# Side chains at the interface between a minibinder and a globin

Our target was the globin domain-containing protein from Leptolyngbya sp. 'hensonii'.

Target sequence: MQAHLLESSLAQIESRREEFSARFYEHLFTLRPDVQPLFSKTNMAEQQRMLMSALYLIVRNCQKPTLFGPMLQGLGSRHIGYGTEGDCFPDMGRALVATFAEYLGDQWSADLETAWLTAFGEISRHMLAGVKQG

Starting binder: MSLREQLSEFIESSEEALRFLKEDSPNYRNLKRKAREARRYLARGELSKVIDILREIIGEFFSVPIKILQ

The predicted pose of the binder on its target:
């Protein structure tokens, strides 16, 4: 895992985090318009800020990964289990990398894309393990 | 790095993540309270309680993105 790639990419967009996080949801709802109604009662400004906190935690804990996976395990069962599986998670990852690519421009690379998709994939696996494992 | 040190760093990371939230929001107040509780348990050496609270904090930060997984 190249934690410094995650850290540098997040740092580059931090001053524009409000527009970055809003743009992320635009990309997501373009890829998956069927999930937009799930947010009909959501304070989207607050949701966008929580996204930025989650991205920050991903970066900080990729540098020290020993507790992150165990801390995530089983949390999916509290928030998922409503008929859809983790099939939205790849589209969330795609929306994230599309947003990063847009904001980083020529600083974006295949290595950065791989780093973010890998980190998101590991989070998904840990959170979903509790749902399927029971 | 010892478990105590790893937990201390995790609390710190969680506290730093709060900077993205509005300080007058319910999420900020709730998560800040939990972080203070985690530090109190850490100071008393009650590491299992620190772990429990940190899982609650992470669950809140990631609960909203996980709604998308529905």
């Amino acid at each position: 895992m190249q934690a410094h790639l995650l850290e540098s990419s997040l740092a580059q967009i931090e001053s524009r985090r409000e527009e970055f996080s809003a743009r992320f949801y635009e990309h997501l709802f373009t890829l998956r318009p069927d999930v937009q109604p799930l947010f009909s009662k959501t304070n989207m400004a607050e949701q966008q800020r929580m996204l930025m906190s989650a991205l920050y935690l991903i970066v900080r804990n990729c540098q020290k990964p020993t507790l992150f996976g165990p801390m995530l395990q089983g949390l999916g069962s509290r928030h998922i289990g409503y008929g859809t599986e983790g099939d939205c998670f790849p589209d969330m990852g795609r929306a994230l990398v599309a947003t990063f690519a847009e904001y980083l421009g020529d600083q974006w690379s295949a290595d950065l894309e791989t780093a973010w998709l890998t980190a998101f994939g590991e989070i998904s696996r840990h959170m979903l393990a509790g749902v399927k494992q029971g | 790095m010892s478990l105590r040190e790893q937990l201390s760093e995790f609390i710190e990371s969680s506290e730093e993540a709060l900077r993205f939230l509005k300080e007058d929001s319910p999420n900020y107040r709730n998560l800040k309270r939990k972080a203070r509780e985690a530090r109190r348990y850490l100071a008393r050496g009650e590491l299992s309680k620190v772990i429990d609270i940190l899982r609650e904090i992470i669950g809140e930060f990631f609960s909203v993105p996980i709604k998308i997984l529905q």

Nothing here was measured; every structure and every effect on binding is a prediction.

## Round 1: F10Y + R19Y

Let's begin in the binder's first helix, where F10 rested against the target's L67, F68 and M71, and R19 formed a salt bridge with target E14. For F10Y + R19Y, the model expected binding to hold.

Y10 kept those neighbors and hydrogen-bonded to the target's backbone, while Y19 hydrogen-bonded to E14. The new bonds may simply have offset the lost salt bridge. The starting binder remained the best design so far, and only an improvement would replace it.

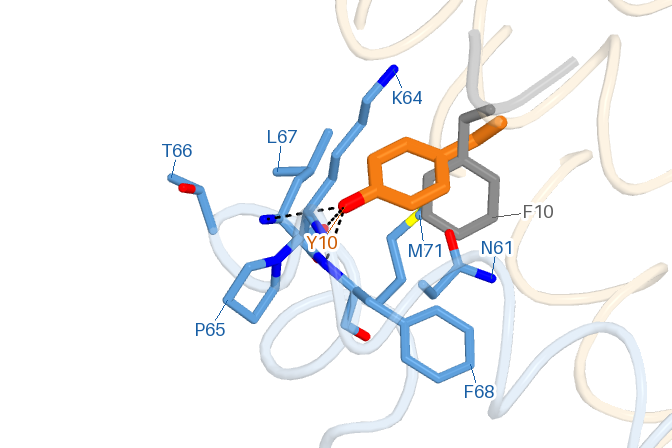
F10Y, with the old side chain gray, the new one orange and target residues blue, including K64, L67, F68 and M71. Dashes in these pictures mark polar contacts in a single prediction; a bond that most other predictions lack is treated as absent in the text.

## Round 2: F10Y + S14Q

The same tyrosine came paired with a mutation of S14, which only grazed the target's L57. The F10Y + S14Q variant was predicted to be no different in binding from the best design so far.

Y10 added contact with target N61, this time without backbone hydrogen bonds. Q14 still hardly reached L57, so the interface probably changed too little to matter.

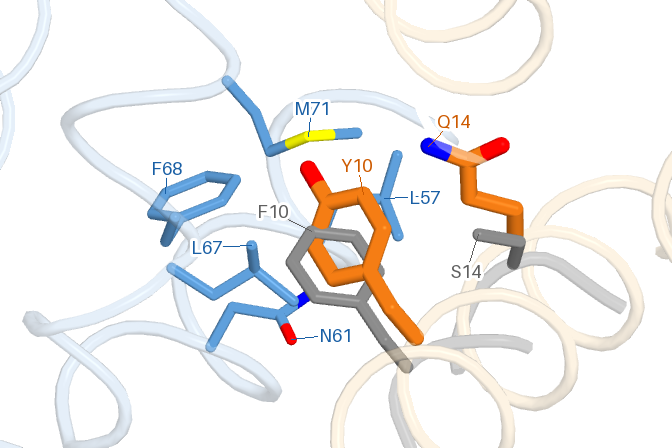
F10Y + S14Q with target L57, N61, L67, F68 and M71.

## Round 3: F10R + S14E

What about charges at those positions, beside the target's nonpolar F68, M71 and L57? The F10R + S14E variant was expected to show binding on par with the best design so far.

R10 still lay against F68 and M71 and hydrogen-bonded to the backbone of target T66; the binder's E14 stayed peripheral. Arginine's long hydrocarbon stem may have stood in for the ring.

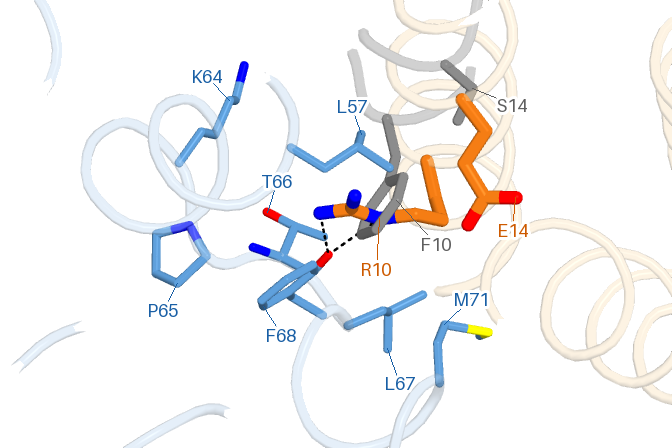
F10R + S14E with target L57, T66, L67, F68 and M71.

## Round 4: F61L + Q70W

In the binder's third helix, F61 touched target M50, S53 and L57, while the terminal Q70 made a backbone hydrogen bond to target T84. In silico, F61L + Q70W left predicted affinity about the same.

L61 kept M50 and S53 but lost L57, and W70 settled against target G76, H79 and L128. A loss and a gain may have cancelled.

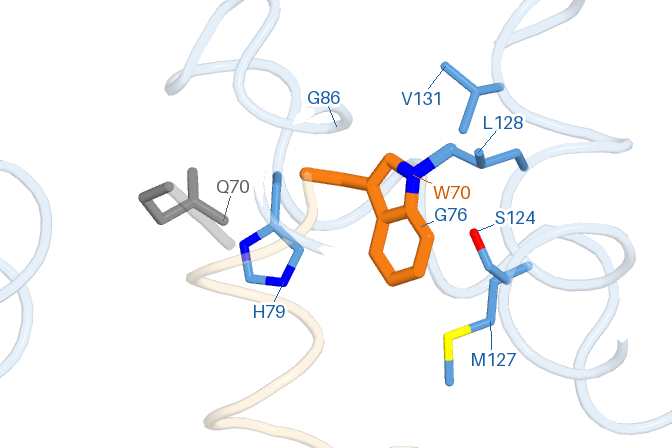
Q70W, with the old binder laid onto the new pose, near target G76, H79 and L128.

## Round 5: F20L + L21Y

At the end of the binder's first helix, F20 sat among target E14, R17, M52 and Y56. Next door, the loop residue L21 leaned on target R49 and M50. In simulations of the complex, the F20L + L21Y variant was predicted to bind less favorably than the best design so far.

L20 retained only Y56, and Y21 moved into the old ring's place. Leaving R49 and M50 without their leucine was a plausible cost, and the pair was dropped.

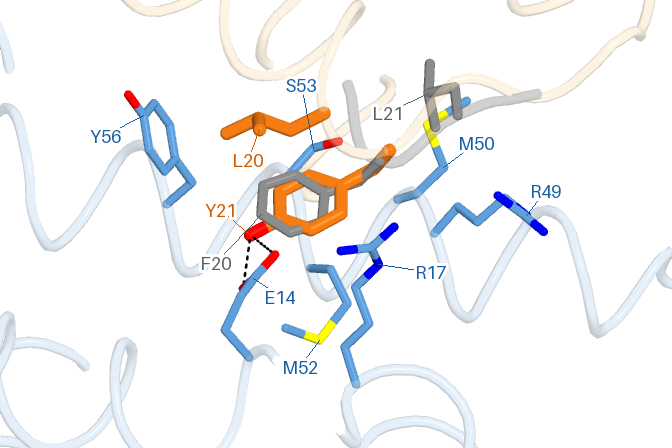
F20L + L21Y with target E14, R17, R49, M50, M52 and Y56.

## Round 6: S14F + L21K

This round replaced S14, at the fringe of target L57, and L21, against target R49 and M50. Computed scoring placed S14F + L21K far below the best design so far.

F14 now reached L57, and K21 formed a salt bridge with target E46, but the leucine's contacts were gone. My reading is that a salt bridge could not replace that nonpolar packing, although F14 may share the blame.

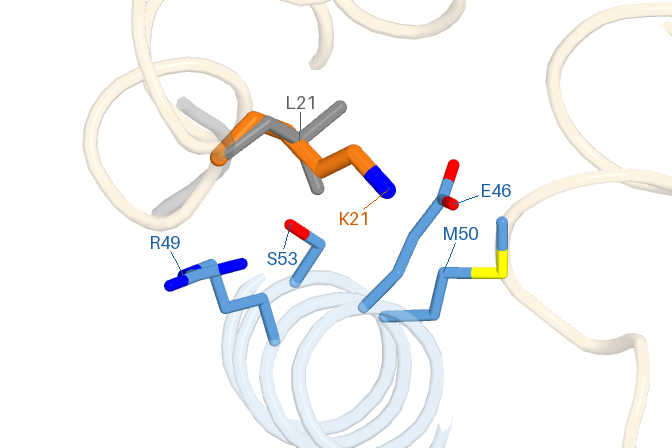
L21K with target E46, R49, M50 and S53.

## Round 7: E9R + R55K

Now for two polar interactions. The binder's E9 paired with target K64, and its R55, in helix three, touched target M71 and hydrogen-bonded to the backbone around it. For E9R + R55K, the model expected binding to stay roughly level.

R9 put a positive charge near K64, and K55 kept only the packing against M71. Apparently these polar bonds were dispensable, as often happens where water competes for them.

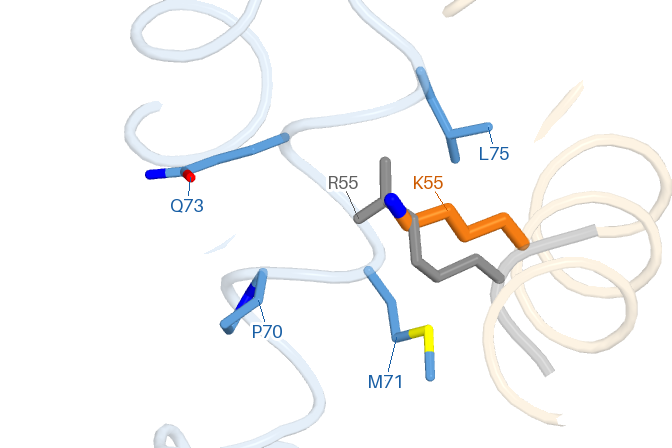
R55K with target P70, M71, Q73 and L75.

## Round 8: F10Y + F20A

Both phenylalanines in the binder's first helix changed: F10, beside target L67, F68 and M71, and F20, beside target E14, R17, M52 and Y56. The F10Y + F20A variant was predicted to be a weaker binder than the best design so far.

Y10 exchanged L67 for target T66, and A20 fell short of E14 and R17. Since F10Y had been tolerated in other pairs, the missing ring at position 20 was the likelier cause.

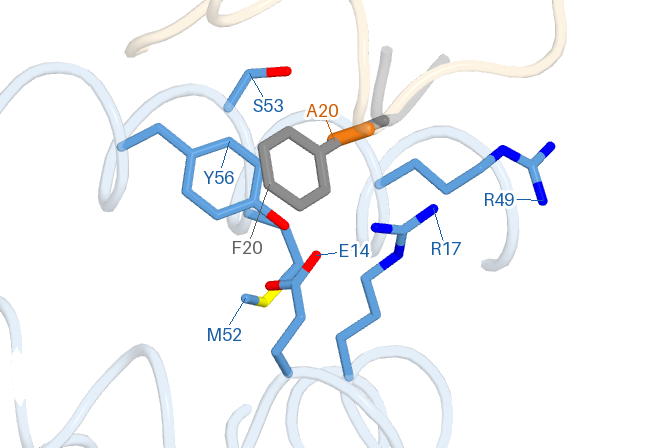
F20A with target E14, R17, M52, S53 and Y56.

## Round 9: S13V + L69I

The binder's S13 hydrogen-bonded to target R60, and L69, at the tip of helix three, touched target F89. The S13V + L69I variant was expected to match the best design so far in binding.

V13 traded the hydrogen bond for packing against target Y56 while staying on R60, and I69 added target T84 and L128. The extra contacts brought no evident benefit.

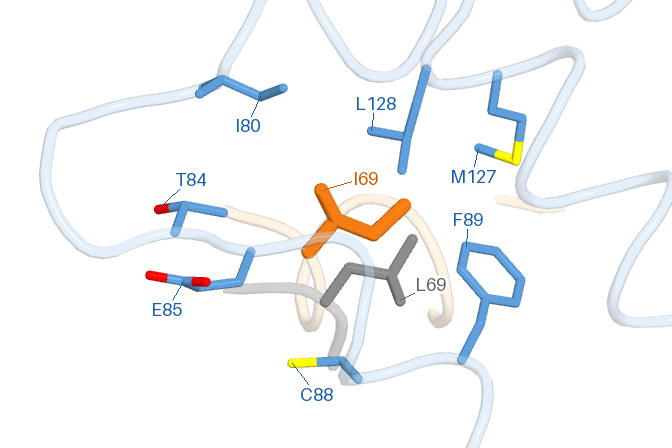
L69I with target T84, F89 and L128.

## Round 10: L3T + L54Q

Two binder leucines became polar: L3, which brushed target L67, and L54, which touched target M71 from helix three. In silico, L3T + L54Q did not appreciably alter the expected affinity.

T3 had no lasting contact, and Q54 still lay against M71. Neither position seemed to depend on leucine.

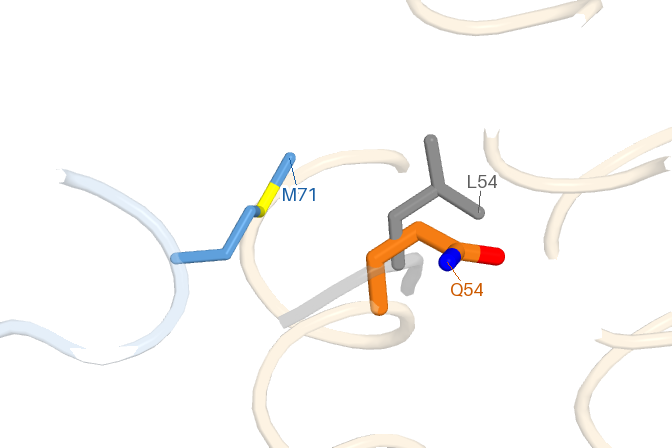
L54Q with target M71.

## Round 11: A17M + L21N

The small A17 of helix one sat against target S53, Y56 and L57, with a backbone hydrogen bond to S53. Nearby, L21 covered target R49 and M50. In simulations, the A17M + L21N variant was predicted to bind far less favorably than the best design so far.

M17 kept its neighbors but lost the hydrogen bond, and N21 scarcely met the target. Crowding at 17, lost nonpolar packing at 21, or both could explain the drop.

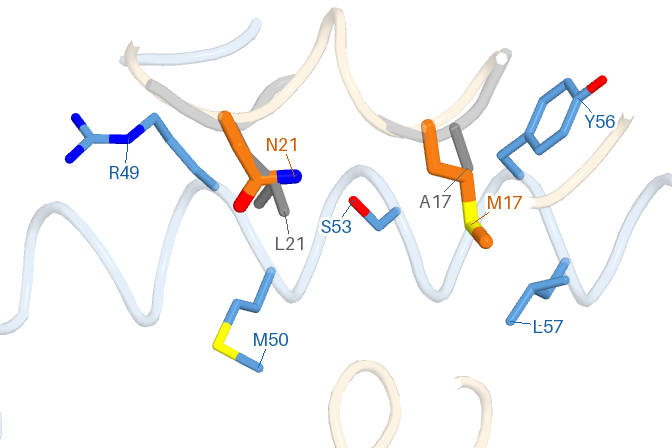
A17M + L21N with target R49, M50, S53, Y56 and L57.

## Round 12: N27V + R55V

Valines replaced N27 of helix two, which hydrogen-bonded to target E46, and R55, which bonded to the backbone around target M71. Computed scoring placed N27V + R55V level with the best design so far.

V27 retained packing against E46 and target M50. V55 touched target M71, L75 and R78, and binder D52 gained a salt bridge with R78, perhaps making up for the lost hydrogen bonds.

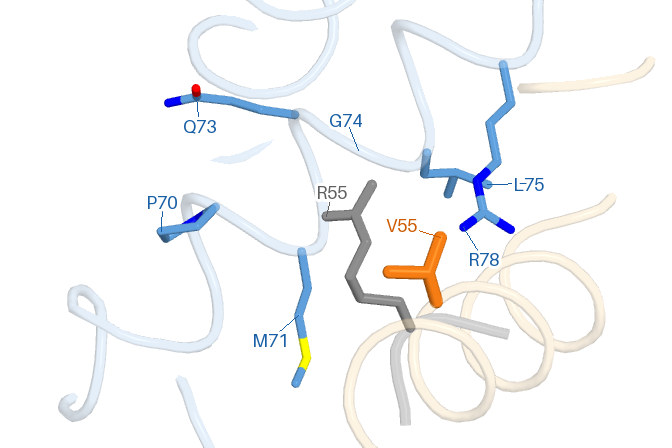
R55V with target P70, M71, Q73, L75 and R78.

## Round 13: L7D + E60N

Early in helix one, L7 rested on target L67; in helix three, E60 only skimmed target M50. For L7D + E60N, the model expected binding to fall.

D7 all but lost L67, N60 remained marginal, and binder R55 lost some of its hydrogen bonds. A short, charged aspartate is a poor partner for leucine, so I suspect L7D, though it was never tested alone.

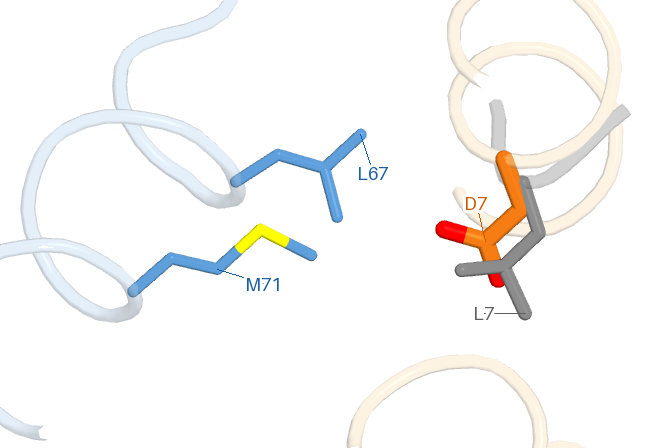
L7D with target L67 and M71.

## Round 14: A17H + P65R

These mutations lay far apart: binder A17 faced target S53, Y56 and L57, while binder P65, in helix three, touched target M92. The A17H + P65R variant was predicted to be a far weaker binder than the best design so far.

The complex could not be modelled reliably, so we had no contacts to interpret. Histidine may have been too bulky, or arginine's charge unwelcome beside a methionine.

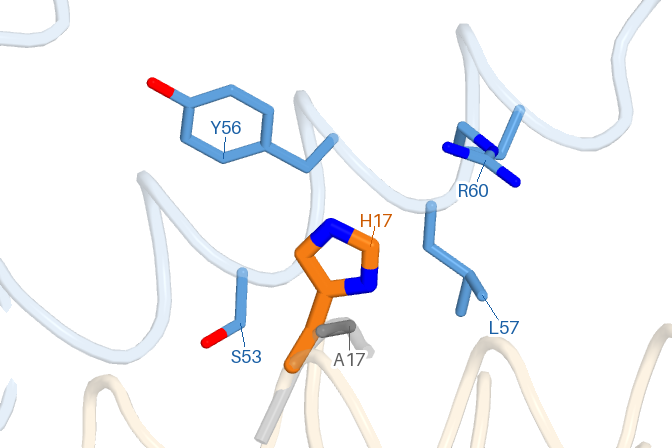
A17H with target S53, Y56, L57 and R60.

## Round 15: L21K + L31F

The binder's L21 and, from helix two, L31 both touched target M50, with L21 also on target R49. The L21K + L31F variant was expected to show much weaker binding than the best design so far.

K21 made only glancing contact, and F31 had no stable partner on the target. Every pair that removed L21 had fared worse, which suggested that this leucine mattered, although it never changed alone.

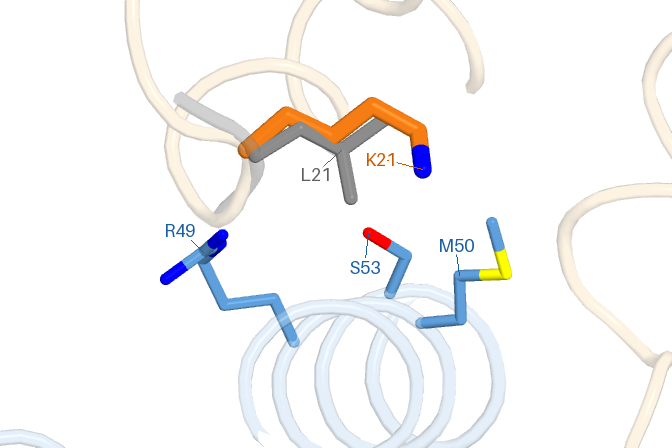
L21K with target R49, M50 and S53.

## Round 16: I51V + Q70L

Helix three's I51 touched target M71, and the terminal Q70 had its backbone hydrogen bond to target T84. In silico, I51V + Q70L made essentially no difference to computed affinity.

The smaller V51 still reached M71, and L70 swapped the bond for contact with target H79. Both positions seemed tolerant, and the starting binder stayed in place.

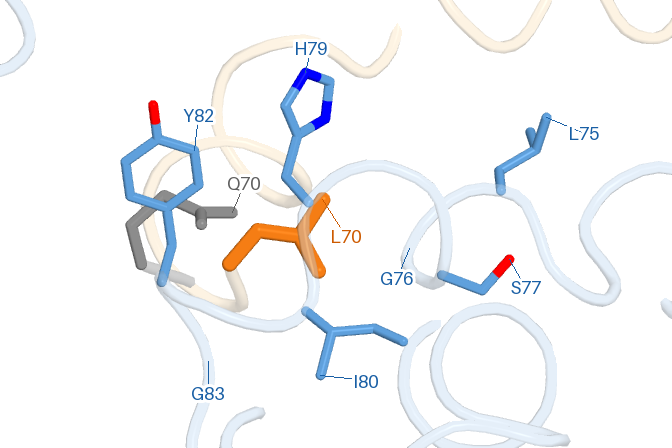
Q70L with target G76, H79 and I80.

## Round 17: F20Y + I58L

Recall that binder F20 lay among target E14, R17, M52 and Y56. In helix three, I58 touched target M71, L72 and L75. In simulations, the F20Y + I58L variant was predicted to bind more favorably than the best design so far.

Y20 preserved the ring's contacts and added a hydrogen bond to E14, while L58 exchanged L75 for target F68. A hydroxyl beside a carboxylate is an appealing explanation, but the leucine may also have fitted better. Both mutations were carried forward.

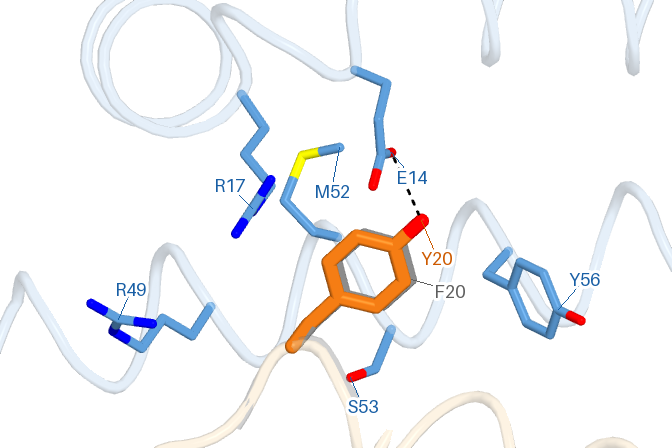
F20Y with target E14, R17, R49, M52 and Y56.

## Round 18: P65I + L69M

In that updated binder, P65 touched target F89, M92 and M127, and L69 touched target G76 and F89. Computed scoring placed P65I + L69M above the best design so far.

I65 kept the same partners, and M69 lay against target I80, F89 and L128. Isoleucine may have filled the nonpolar site better or steadied the helix by restoring a backbone NH, and flexible methionine may have packed more snugly. Their contributions could not be separated, and both were kept.

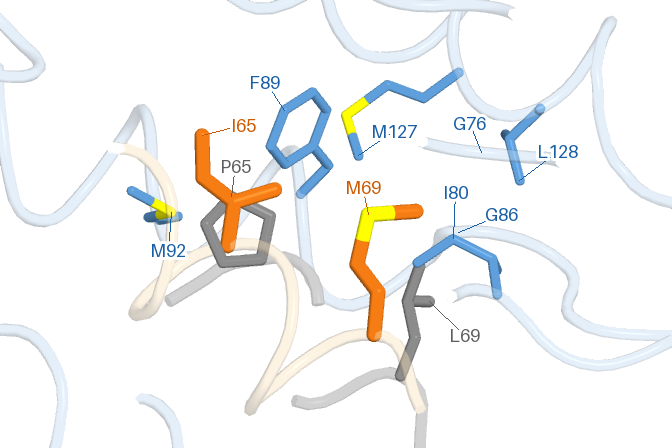
P65I + L69M with target I80, F89, M92, M127 and L128.

## F20Y + I58L + P65I + L69M, and what this target wants

The best design overall carried these four mutations. It was predicted to bind better than the start, with a confidently modelled interface.

Final binder: MSLREQLSEFIESSEEALRYLKEDSPNYRNLKRKAREARRYLARGELSKVIDILREILGEFFSVIIKIMQ

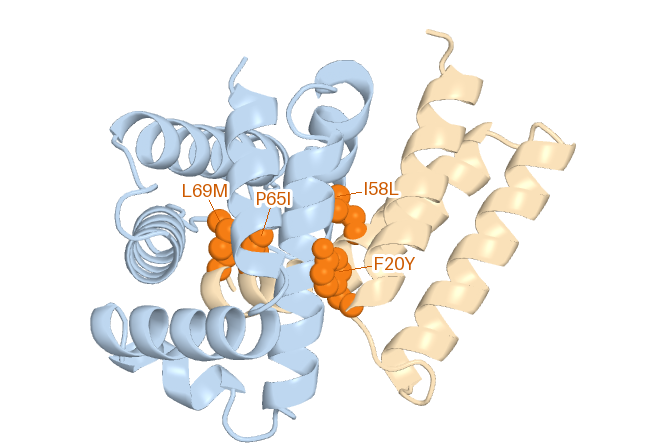
The final complex, with the target pale blue, the binder pale orange and the side chains of F20Y + I58L + P65I + L69M as orange spheres.

So what should you take home? Mutations came in pairs, so these lessons are inferences. Near the end of the binder's first helix, the predictions favored a small residue at 17 against target S53, an aromatic ring at 20, where tyrosine could bond to target E14, and leucine at 21 over target R49 and M50.

Along the third helix, they favored nonpolar side chains: leucine at 58 against target F68, M71 and L72, isoleucine at 65 against target F89, M92 and M127, and methionine at 69 against target I80 and L128. Binder F62 and I68 also packed broadly but were never varied. Binder positions 9, 10, 13, 19, 27, 55 and 70 tolerated change without predicted gain.

Finally, the predictions argued against bulk at binder position 17, losing the ring at 20, polar residues at 21, and charge at 7 or 65. They favored keeping the nonpolar packing intact and adding hydrogen bonds only where that packing survived.